# Side-chain recognition between a minibinder and ThiS

The target is the thiamine biosynthesis protein ThiS from Piscirickettsiaceae.

Target sequence: MTTISVRINDEIMTLPCGLSISELLTQLDYQQQNFAVALNETFVPRSQHATTPIQADDSIEIVAPMQGG

Starting minibinder sequence: SRLSAEQVGRRVVELLEERGLLRGPGENLQRAVTILMRMYRREGISMEELKRGAAELFEVFKSIIPSEEEFIEIVADVAR

Predicted structure:
Amino acid sequence: MTTISVRINDEIMTLPCGLSISELLTQLDYQQQNFAVALNETFVPRSQHATTPIQADDSIEIVAPMQGG
Amino acid sequence: SRLSAEQVGRRVVELLEERGLLRGPGENLQRAVTILMRMYRREGISMEELKRGAAELFEVFKSIIPSEEEFIEIVADVAR
């Protein structure tokens, strides 16, 4: 029931508390593996996505190559 | 002569384009390099760590960047 507000790629989103980065990526339907994630302007290695919690007021950047079409 | 992190990101993409080393739109790559440069300057990481970060970005963007060595060298050169 508890929710938090975070910034994801310049949009404010409300998420359940307790999510990891990997769980967020699943909810956002990031199916491909070609992306990088920065948490509060620091890149998070992929090996740490499942163990890195998201907290209120976090700023998250998810960057990937653009796909044509 | 010291570029901002945003200017470094832009300059890296410009150089890749000039050399025919960019196979797609560079906007997301520019943002990624900007973030890397902010880390480099904010945290005082070494040039070796910067190059390692650039290599990690290459793995994400290799669909649009054909050469890892050229990309890393351009990032390092512009960062100096």

Nothing here comes from experiment: all structures and binding effects are computed predictions.

## 1. Candidate A32F with R38Y

Both swaps fall on helix 2 of the parent sequence, meaning the best design so far. Binder Ala32 grazes target Phe43 and Val63, and binder Arg38 grazes target Glu41. The pair is a predicted loss for binding and is set aside.

Phe32 spreads over target Ala36, Val37, Ala38, Phe43, Glu61 and Val63, while Tyr38 remains marginal. Elsewhere, binder Ile35 trades target Ala38 for Thr42, binder Phe61 leaves target Ala64, and binder Arg42 loses its salt bridge to target Glu41. Added bulk may disturb the fit, although neither swap is tested alone.

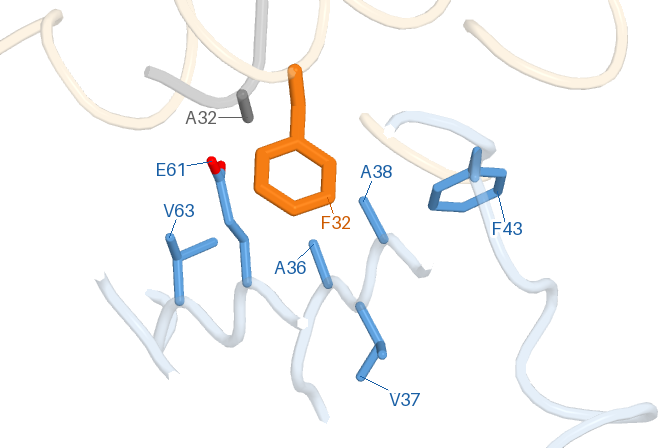
A32F beside target Ala38, Phe43 and Val63, with the old side chain gray, the new one orange and target residues blue. The close-ups each come from a single predicted structure, whose polar contacts are dashed; only those that persist from model to model count as bonds in the text.

## 2. Candidate M39V

Binder Met39, on helix 2, rests against target Thr42 and Phe43. Should M39V be adopted, the target is expected to be held far more weakly, so methionine stays. Val39 only brushes target Glu41 and Thr42. Valine is also nonpolar, but it is probably too short to span the gap.

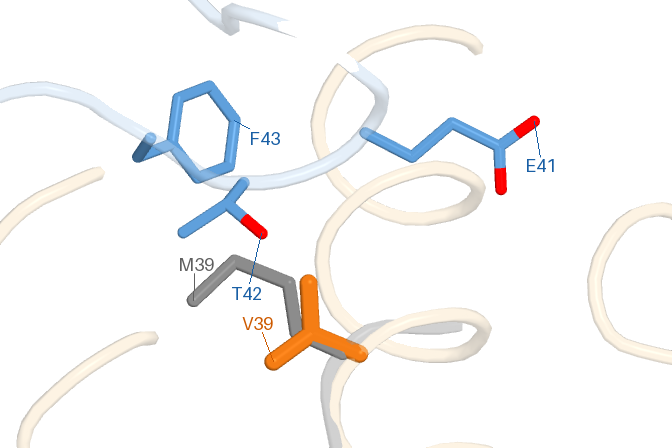
M39V with target Glu41, Thr42 and Phe43.

## 3. Candidate F61V

On helix 3, binder Phe61 lies against target Ala64 and Pro65. For variant F61V, computed affinity is much lower than for the parent sequence, which is retained. Val61 makes no lasting contact with the target. Aromatic rings often pack well against proline, and a small branched side chain apparently cannot replace that surface.

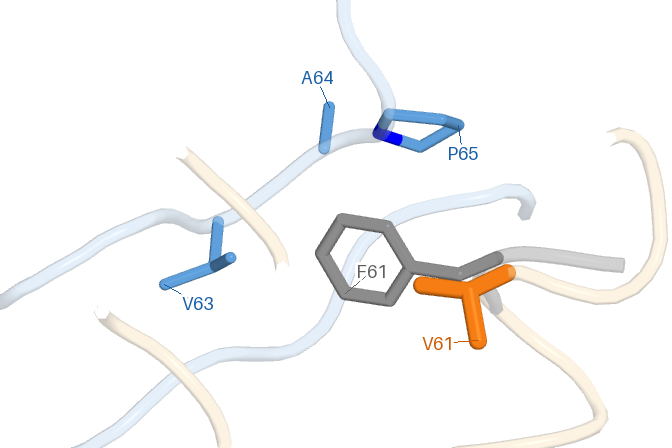
F61V with target Val63, Ala64 and Pro65.

## 4. Candidate M39R with R42E

Binder Met39 covers target Thr42 and Phe43. A turn along helix 2, Arg42 forms a salt bridge with target Glu41 and hydrogen bonds to its backbone and to Thr42. Predicted affinity after both swaps stands about level with that of the parent sequence, and neither is kept.

Arg39 preserves methionine's contacts and adds target Pro65's counterpart in the other contact loop, Pro45, whereas Glu42 hardly reaches target Thr42. Salt bridges appear from binder Arg38 to target Glu41 and from binder Glu56 to target Arg46. These gains may offset the lost Arg42 interactions.

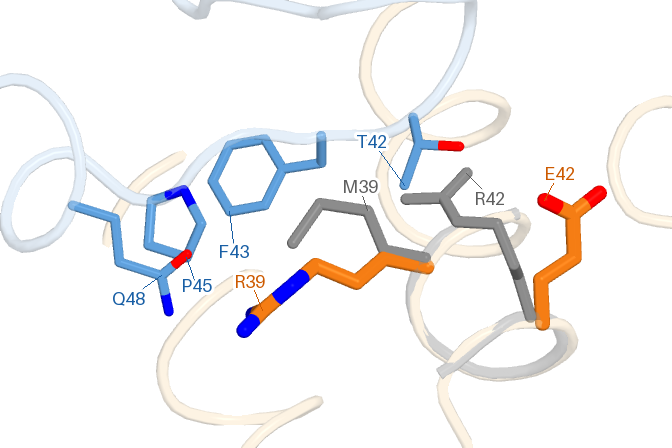
M39R and R42E with target Thr42, Phe43 and Pro45, the old binder overlaid on the new pose.

## 5. Candidate F61L

Leucine replaces the binder ring that meets target Ala64 and Pro65. Between F61L and the parent sequence, the modelled binding advantage goes to the parent. Leu61 touches target Pro65 but loses Ala64. Its penalty is smaller than valine's, suggesting that coverage of this loop matters by degrees.

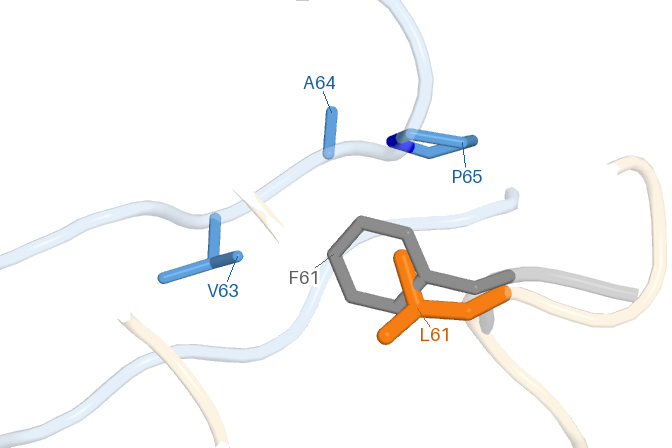
F61L with target Val63, Ala64 and Pro65.

## 6. Candidate M39V with M47L

Binder Met39 contacts target Thr42 and Phe43, while binder Met47, on helix 3, has no stable target partner. Together the swaps are a large predicted loss for binding and are dropped. Val39 again skims target Glu41 and Thr42, and Leu47 remains unengaged. Since M39V alone fares similarly, it is probably sufficient to explain the result.

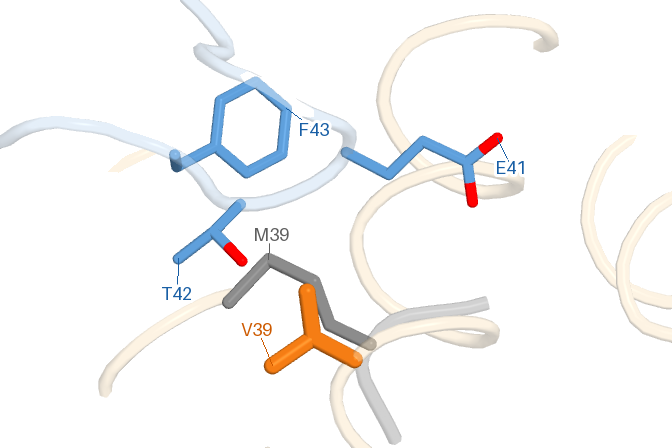
M39V beside target Glu41, Thr42 and Phe43.

## 7. Candidate N28E with S63T

Binder Asn28, on helix 2, leans on target Ala64 and hydrogen bonds to its backbone. Ser63, in a binder loop, lightly touches target Pro65. With both swaps adopted, the target is predicted to be held more tightly, and this candidate becomes the parent sequence.

Glu28 still meets target Ala64 but lacks the hydrogen bond, and Thr63 is as peripheral as serine. The contacts do not explain the gain, and neither swap can be credited separately.

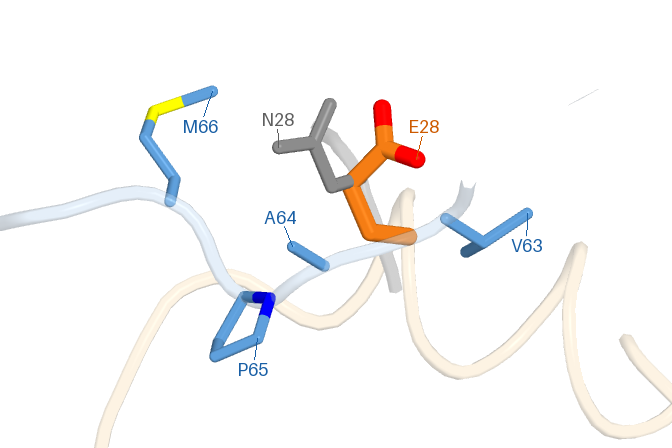
N28E with target Val63, Ala64, Pro65 and Met66.

## 8. Candidate L36F

Binder Leu36, on helix 2, sits against target Phe43. Variant L36F has a computed affinity similar to that of the parent sequence, so leucine remains. Phe36 keeps the same partner, while binder Ile35 loses target Ala38. The larger nonpolar group seems to be accommodated without adding anything useful.

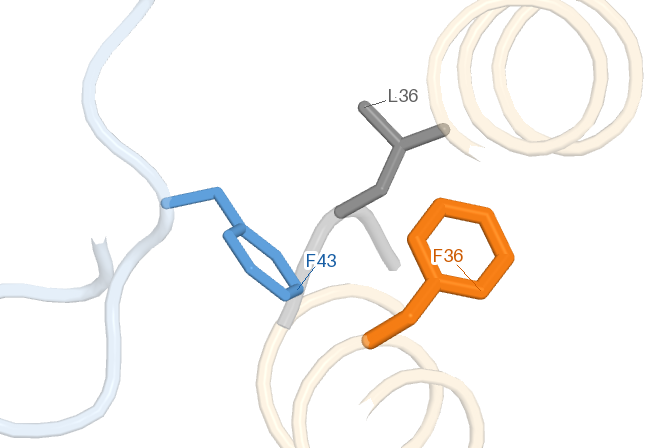
L36F with target Phe43.

## 9. Candidate E28D with L36G

These swaps shorten binder Glu28, which touches target Ala64, and remove the side chain of binder Leu36, which touches target Phe43. Predicted affinity afterward stands below that of the parent sequence, and both are discarded.

Asp28 retains its contact, but Gly36 scarcely reaches the target ring. Lost packing and glycine's poor helix propensity are plausible causes, though a contribution from E28D cannot be excluded.

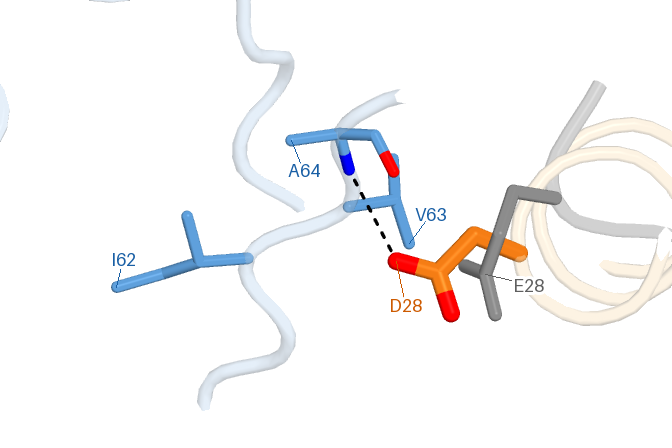
E28D with target Ile62, Val63 and Ala64.

## 10. Candidate L36K

Lysine replaces binder Leu36 next to target Phe43. In predicted binding, the parent sequence has the advantage over L36K and is kept. Lys36 still lies against the ring, so contact alone is not enough. The likely cost is partial burial of a charge where nonpolar leucine and phenylalanine both fit.

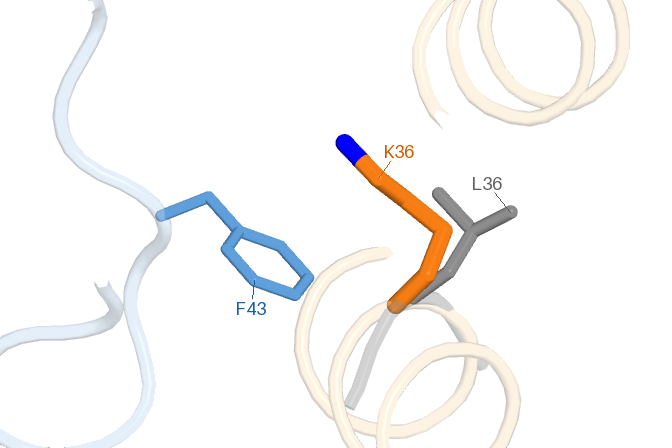
L36K with target Phe43, the old binder overlaid on the new pose.

## 11. Candidate V60F

Binder Val60, on helix 3, nestles against target Asn34 and Phe35. V60F is a large computed loss for binding and is not adopted. Phe60 contacts target Phe35 and Ala36, while binder Leu36 parts from target Phe43. The ring may be too large for this site, shifting the binder enough to spoil packing on the other helix.

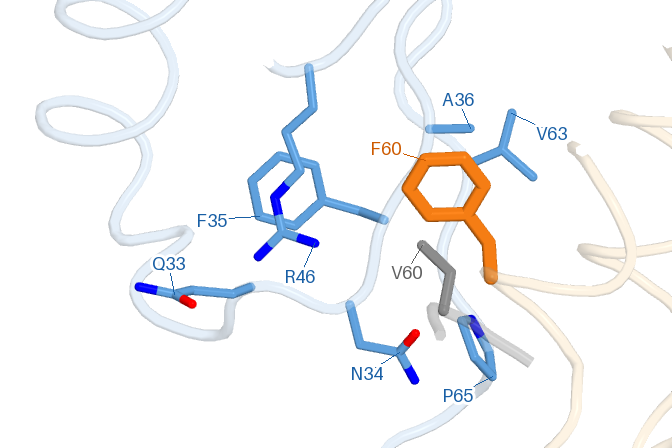
V60F with target Asn34, Phe35 and Ala36.

## 12. Candidate R31P

Binder Arg31, within helix 2, lies along target Val63. Should R31P be adopted, the target is expected to be held much more weakly, so arginine stays. Pro31 has no persistent target contact, and binder Leu57 loses target Phe43. Proline lacks the amide hydrogen needed for helical hydrogen bonding, so distortion probably compounds the missing side-chain contact.

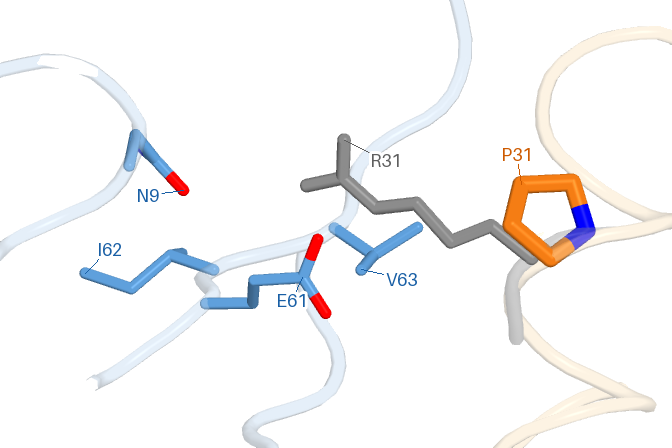
R31P with target Glu61, Ile62 and Val63.

## 13. Candidate I35L

Binder Ile35, on helix 2, packs against target Ala38 and Phe43 and shares a backbone hydrogen bond with the latter. Variant I35L shows higher predicted affinity than the parent sequence and takes its place.

Leu35 keeps those interactions and also reaches target Glu41, while binder Glu28 gains target Met66. Moving the branch point away from the backbone may improve the nonpolar fit, and leucine generally suits helices better than isoleucine.

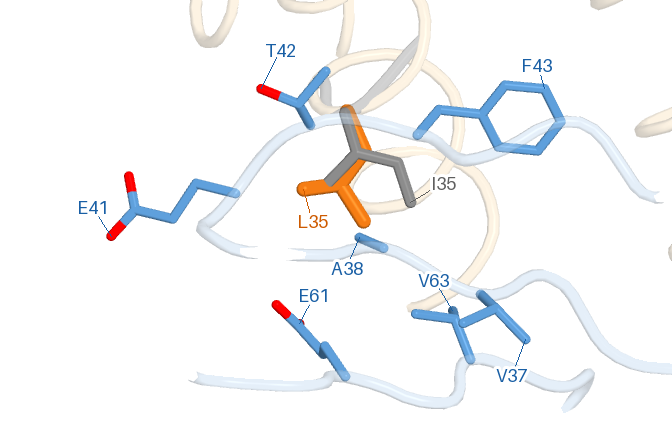
I35L with target Ala38, Glu41 and Phe43.

## 14. Candidate E27D with L35E

On helix 2, binder Glu27 just brushes target Met66, and binder Leu35 covers target Ala38, Glu41 and Phe43. Modelled affinity after these swaps stands far below that of the parent sequence, which is retained.

Asp27 has no steady partner. Glu35 keeps leucine's contacts and adds target Thr42, but brings its negative charge close to target Glu61. Binder Glu28 loses target Val63, Ala64 and Met66, and new contacts elsewhere fail to compensate. Repulsion and charge burial at position 35 are likely causes, though the swaps are not separated.

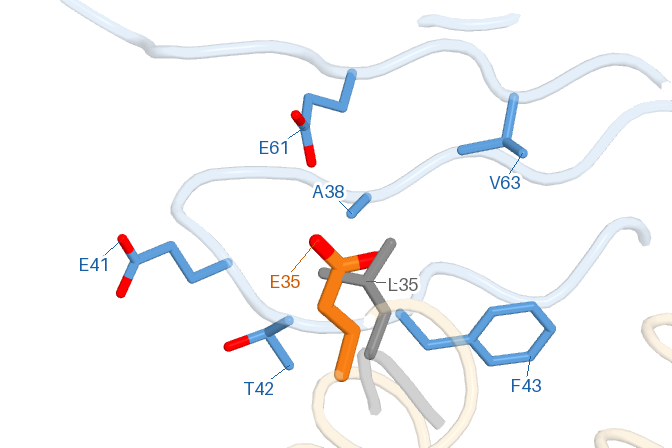
L35E with target Ala38, Glu41, Phe43 and Glu61.

## 15. Candidate V60N

A polar amide replaces binder Val60 against target Asn34 and Phe35. Comparing V60N with the parent sequence gives a large predicted binding advantage to the parent.

Asn60 keeps both contacts and hydrogen bonds to target Arg46 and the Phe35 backbone. However, binder Glu56 loses its salt bridge to target Arg46, and binder Glu28 leaves target Met66. The new bonds probably repay neither these losses nor the cost of stripping water from the amide.

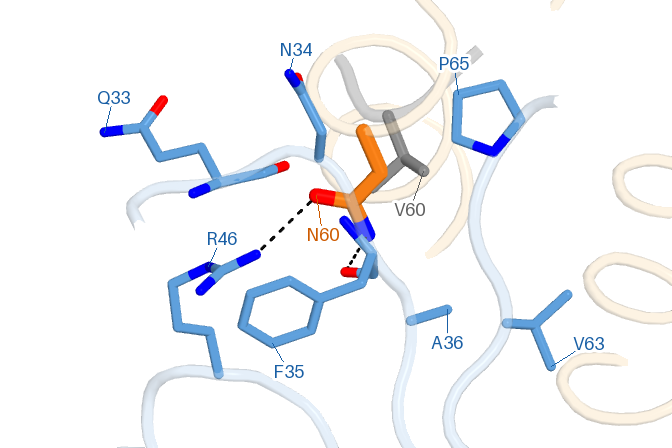
V60N with target Asn34, Phe35 and Arg46.

## 16. Candidate E28R

Binder Glu28 now touches target Val63, Ala64 and Met66. E28R is predicted to be roughly binding-neutral and is not carried forward. Arg28 rests on target Val63 and hydrogen bonds to the Ala64 backbone. Tolerance of this reversal suggests that the sign of the charge matters little here.

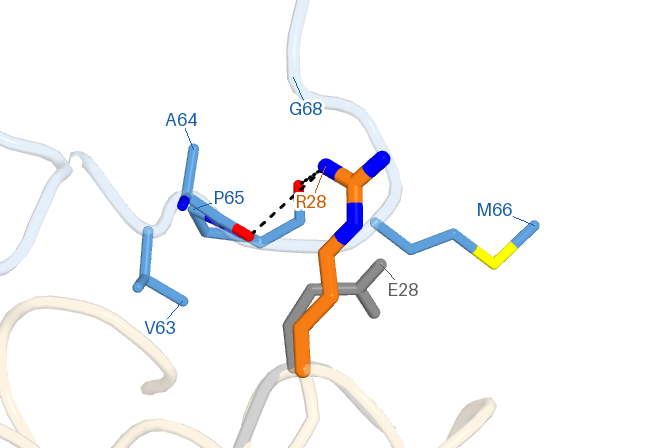
E28R with target Val63, Ala64 and Met66.

## 17. Candidate R38N

Binder Arg38, on helix 2, now lies against target Glu41 and forms a salt bridge with it. With R38N adopted, the target is expected to be held more tightly, making this the new parent sequence.

Asn38 hydrogen bonds to the backbone of target Glu41, and binder Arg42 takes up the salt bridge, although binder Glu28 loses target Met66. The two arginines may have competed for one carboxylate, whereas asparagine and arginine can divide the work.

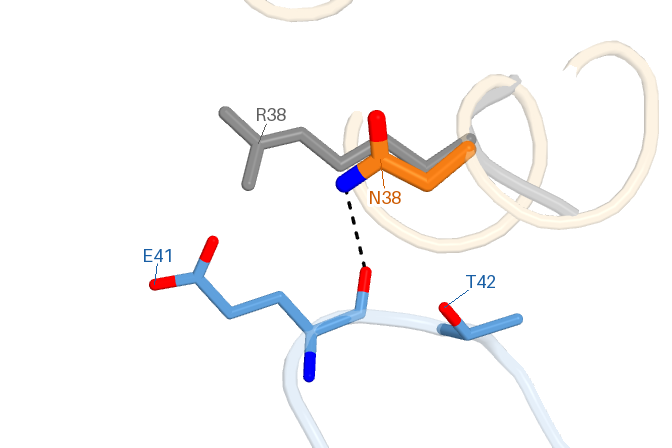
R38N with target Glu41 and Thr42.

## 18. Candidate L57F

Binder Leu57 meets target Phe43 from helix 3. For variant L57F, computed affinity is lower than for the parent sequence, so leucine stays. Phe57 keeps that contact and adds target Ala36. The contacts leave the decline unexplained, though crowding is possible.

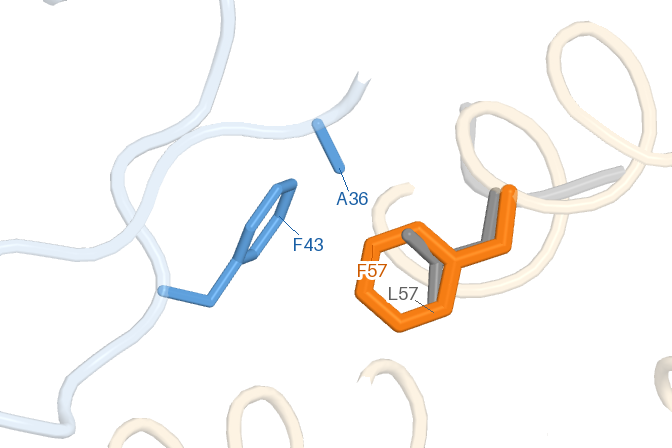
L57F with target Ala36 and Phe43.

## 19. Candidate L35F

Binder Leu35 now contacts target Ala38, Glu41, Phe43 and Glu61. Predicted affinity after L35F stands about level with that of the parent sequence, which is kept. Phe35 preserves these contacts and the backbone hydrogen bond and adds target Val63, but binder Arg42 loses its salt bridge to target Glu41. The two effects may cancel.

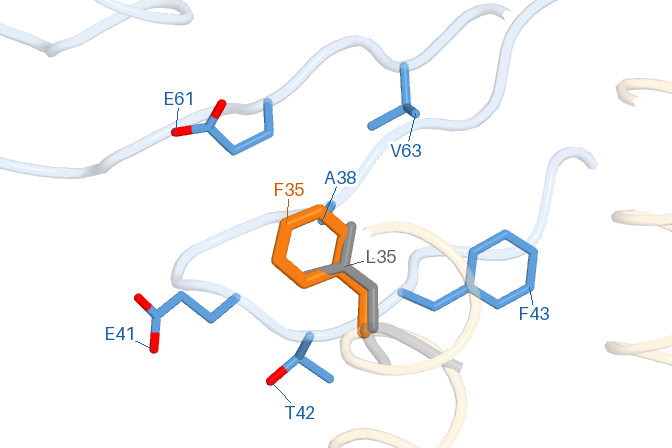
L35F with target Ala38, Glu41, Phe43, Glu61 and Val63.

## The resulting design

The best design is candidate 17, which carries N28E, I35L, R38N and S63T. Its predicted binding is far better than that of the starting design, and its interface is modelled with confidence.

Final sequence: SRLSAEQVGRRVVELLEERGLLRGPGEELQRAVTLLMNMYRREGISMEELKRGAAELFEVFKTIIPSEEEFIEIVADVAR

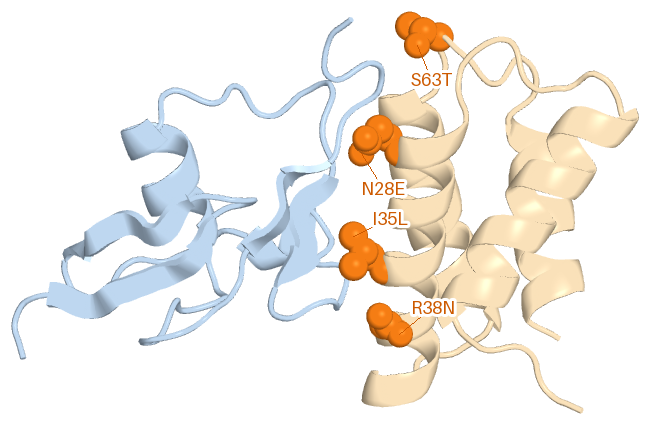
The final complex, with the target pale blue, the binder pale orange and side chains that differ from the start as orange spheres.

## What ThiS wants from a binder

The predictions favor nonpolar packing around target Phe43, supplied by binder positions 35, 36, 39 and 57. Leucine or phenylalanine serves at 35 and 36, while 57 prefers leucine to phenylalanine. Position 39 appears to need a long side chain such as methionine. Binder position 60 favors compact, nonpolar valine against target Asn34 and Phe35, and position 61 favors phenylalanine across target Ala64 and Pro65.

Among polar contacts, the predictions favor binder Asn38 on the backbone of target Glu41, with binder Arg42 pairing with that residue's charge. The final model also has salt bridges from binder Arg31 to target Glu61 and from binder Glu56 to target Arg46. Binder position 28 accepts glutamate or arginine.

The predictions disfavor shortening binder position 39 or 61, placing a ring or an amide at 60, lysine at 36, and proline at 31. Paired swaps also caution against an acid at 35, glycine at 36, and aromatic rings at 32 and 38 together. Extra contacts alone do not ensure better predicted binding, especially when they displace existing ones.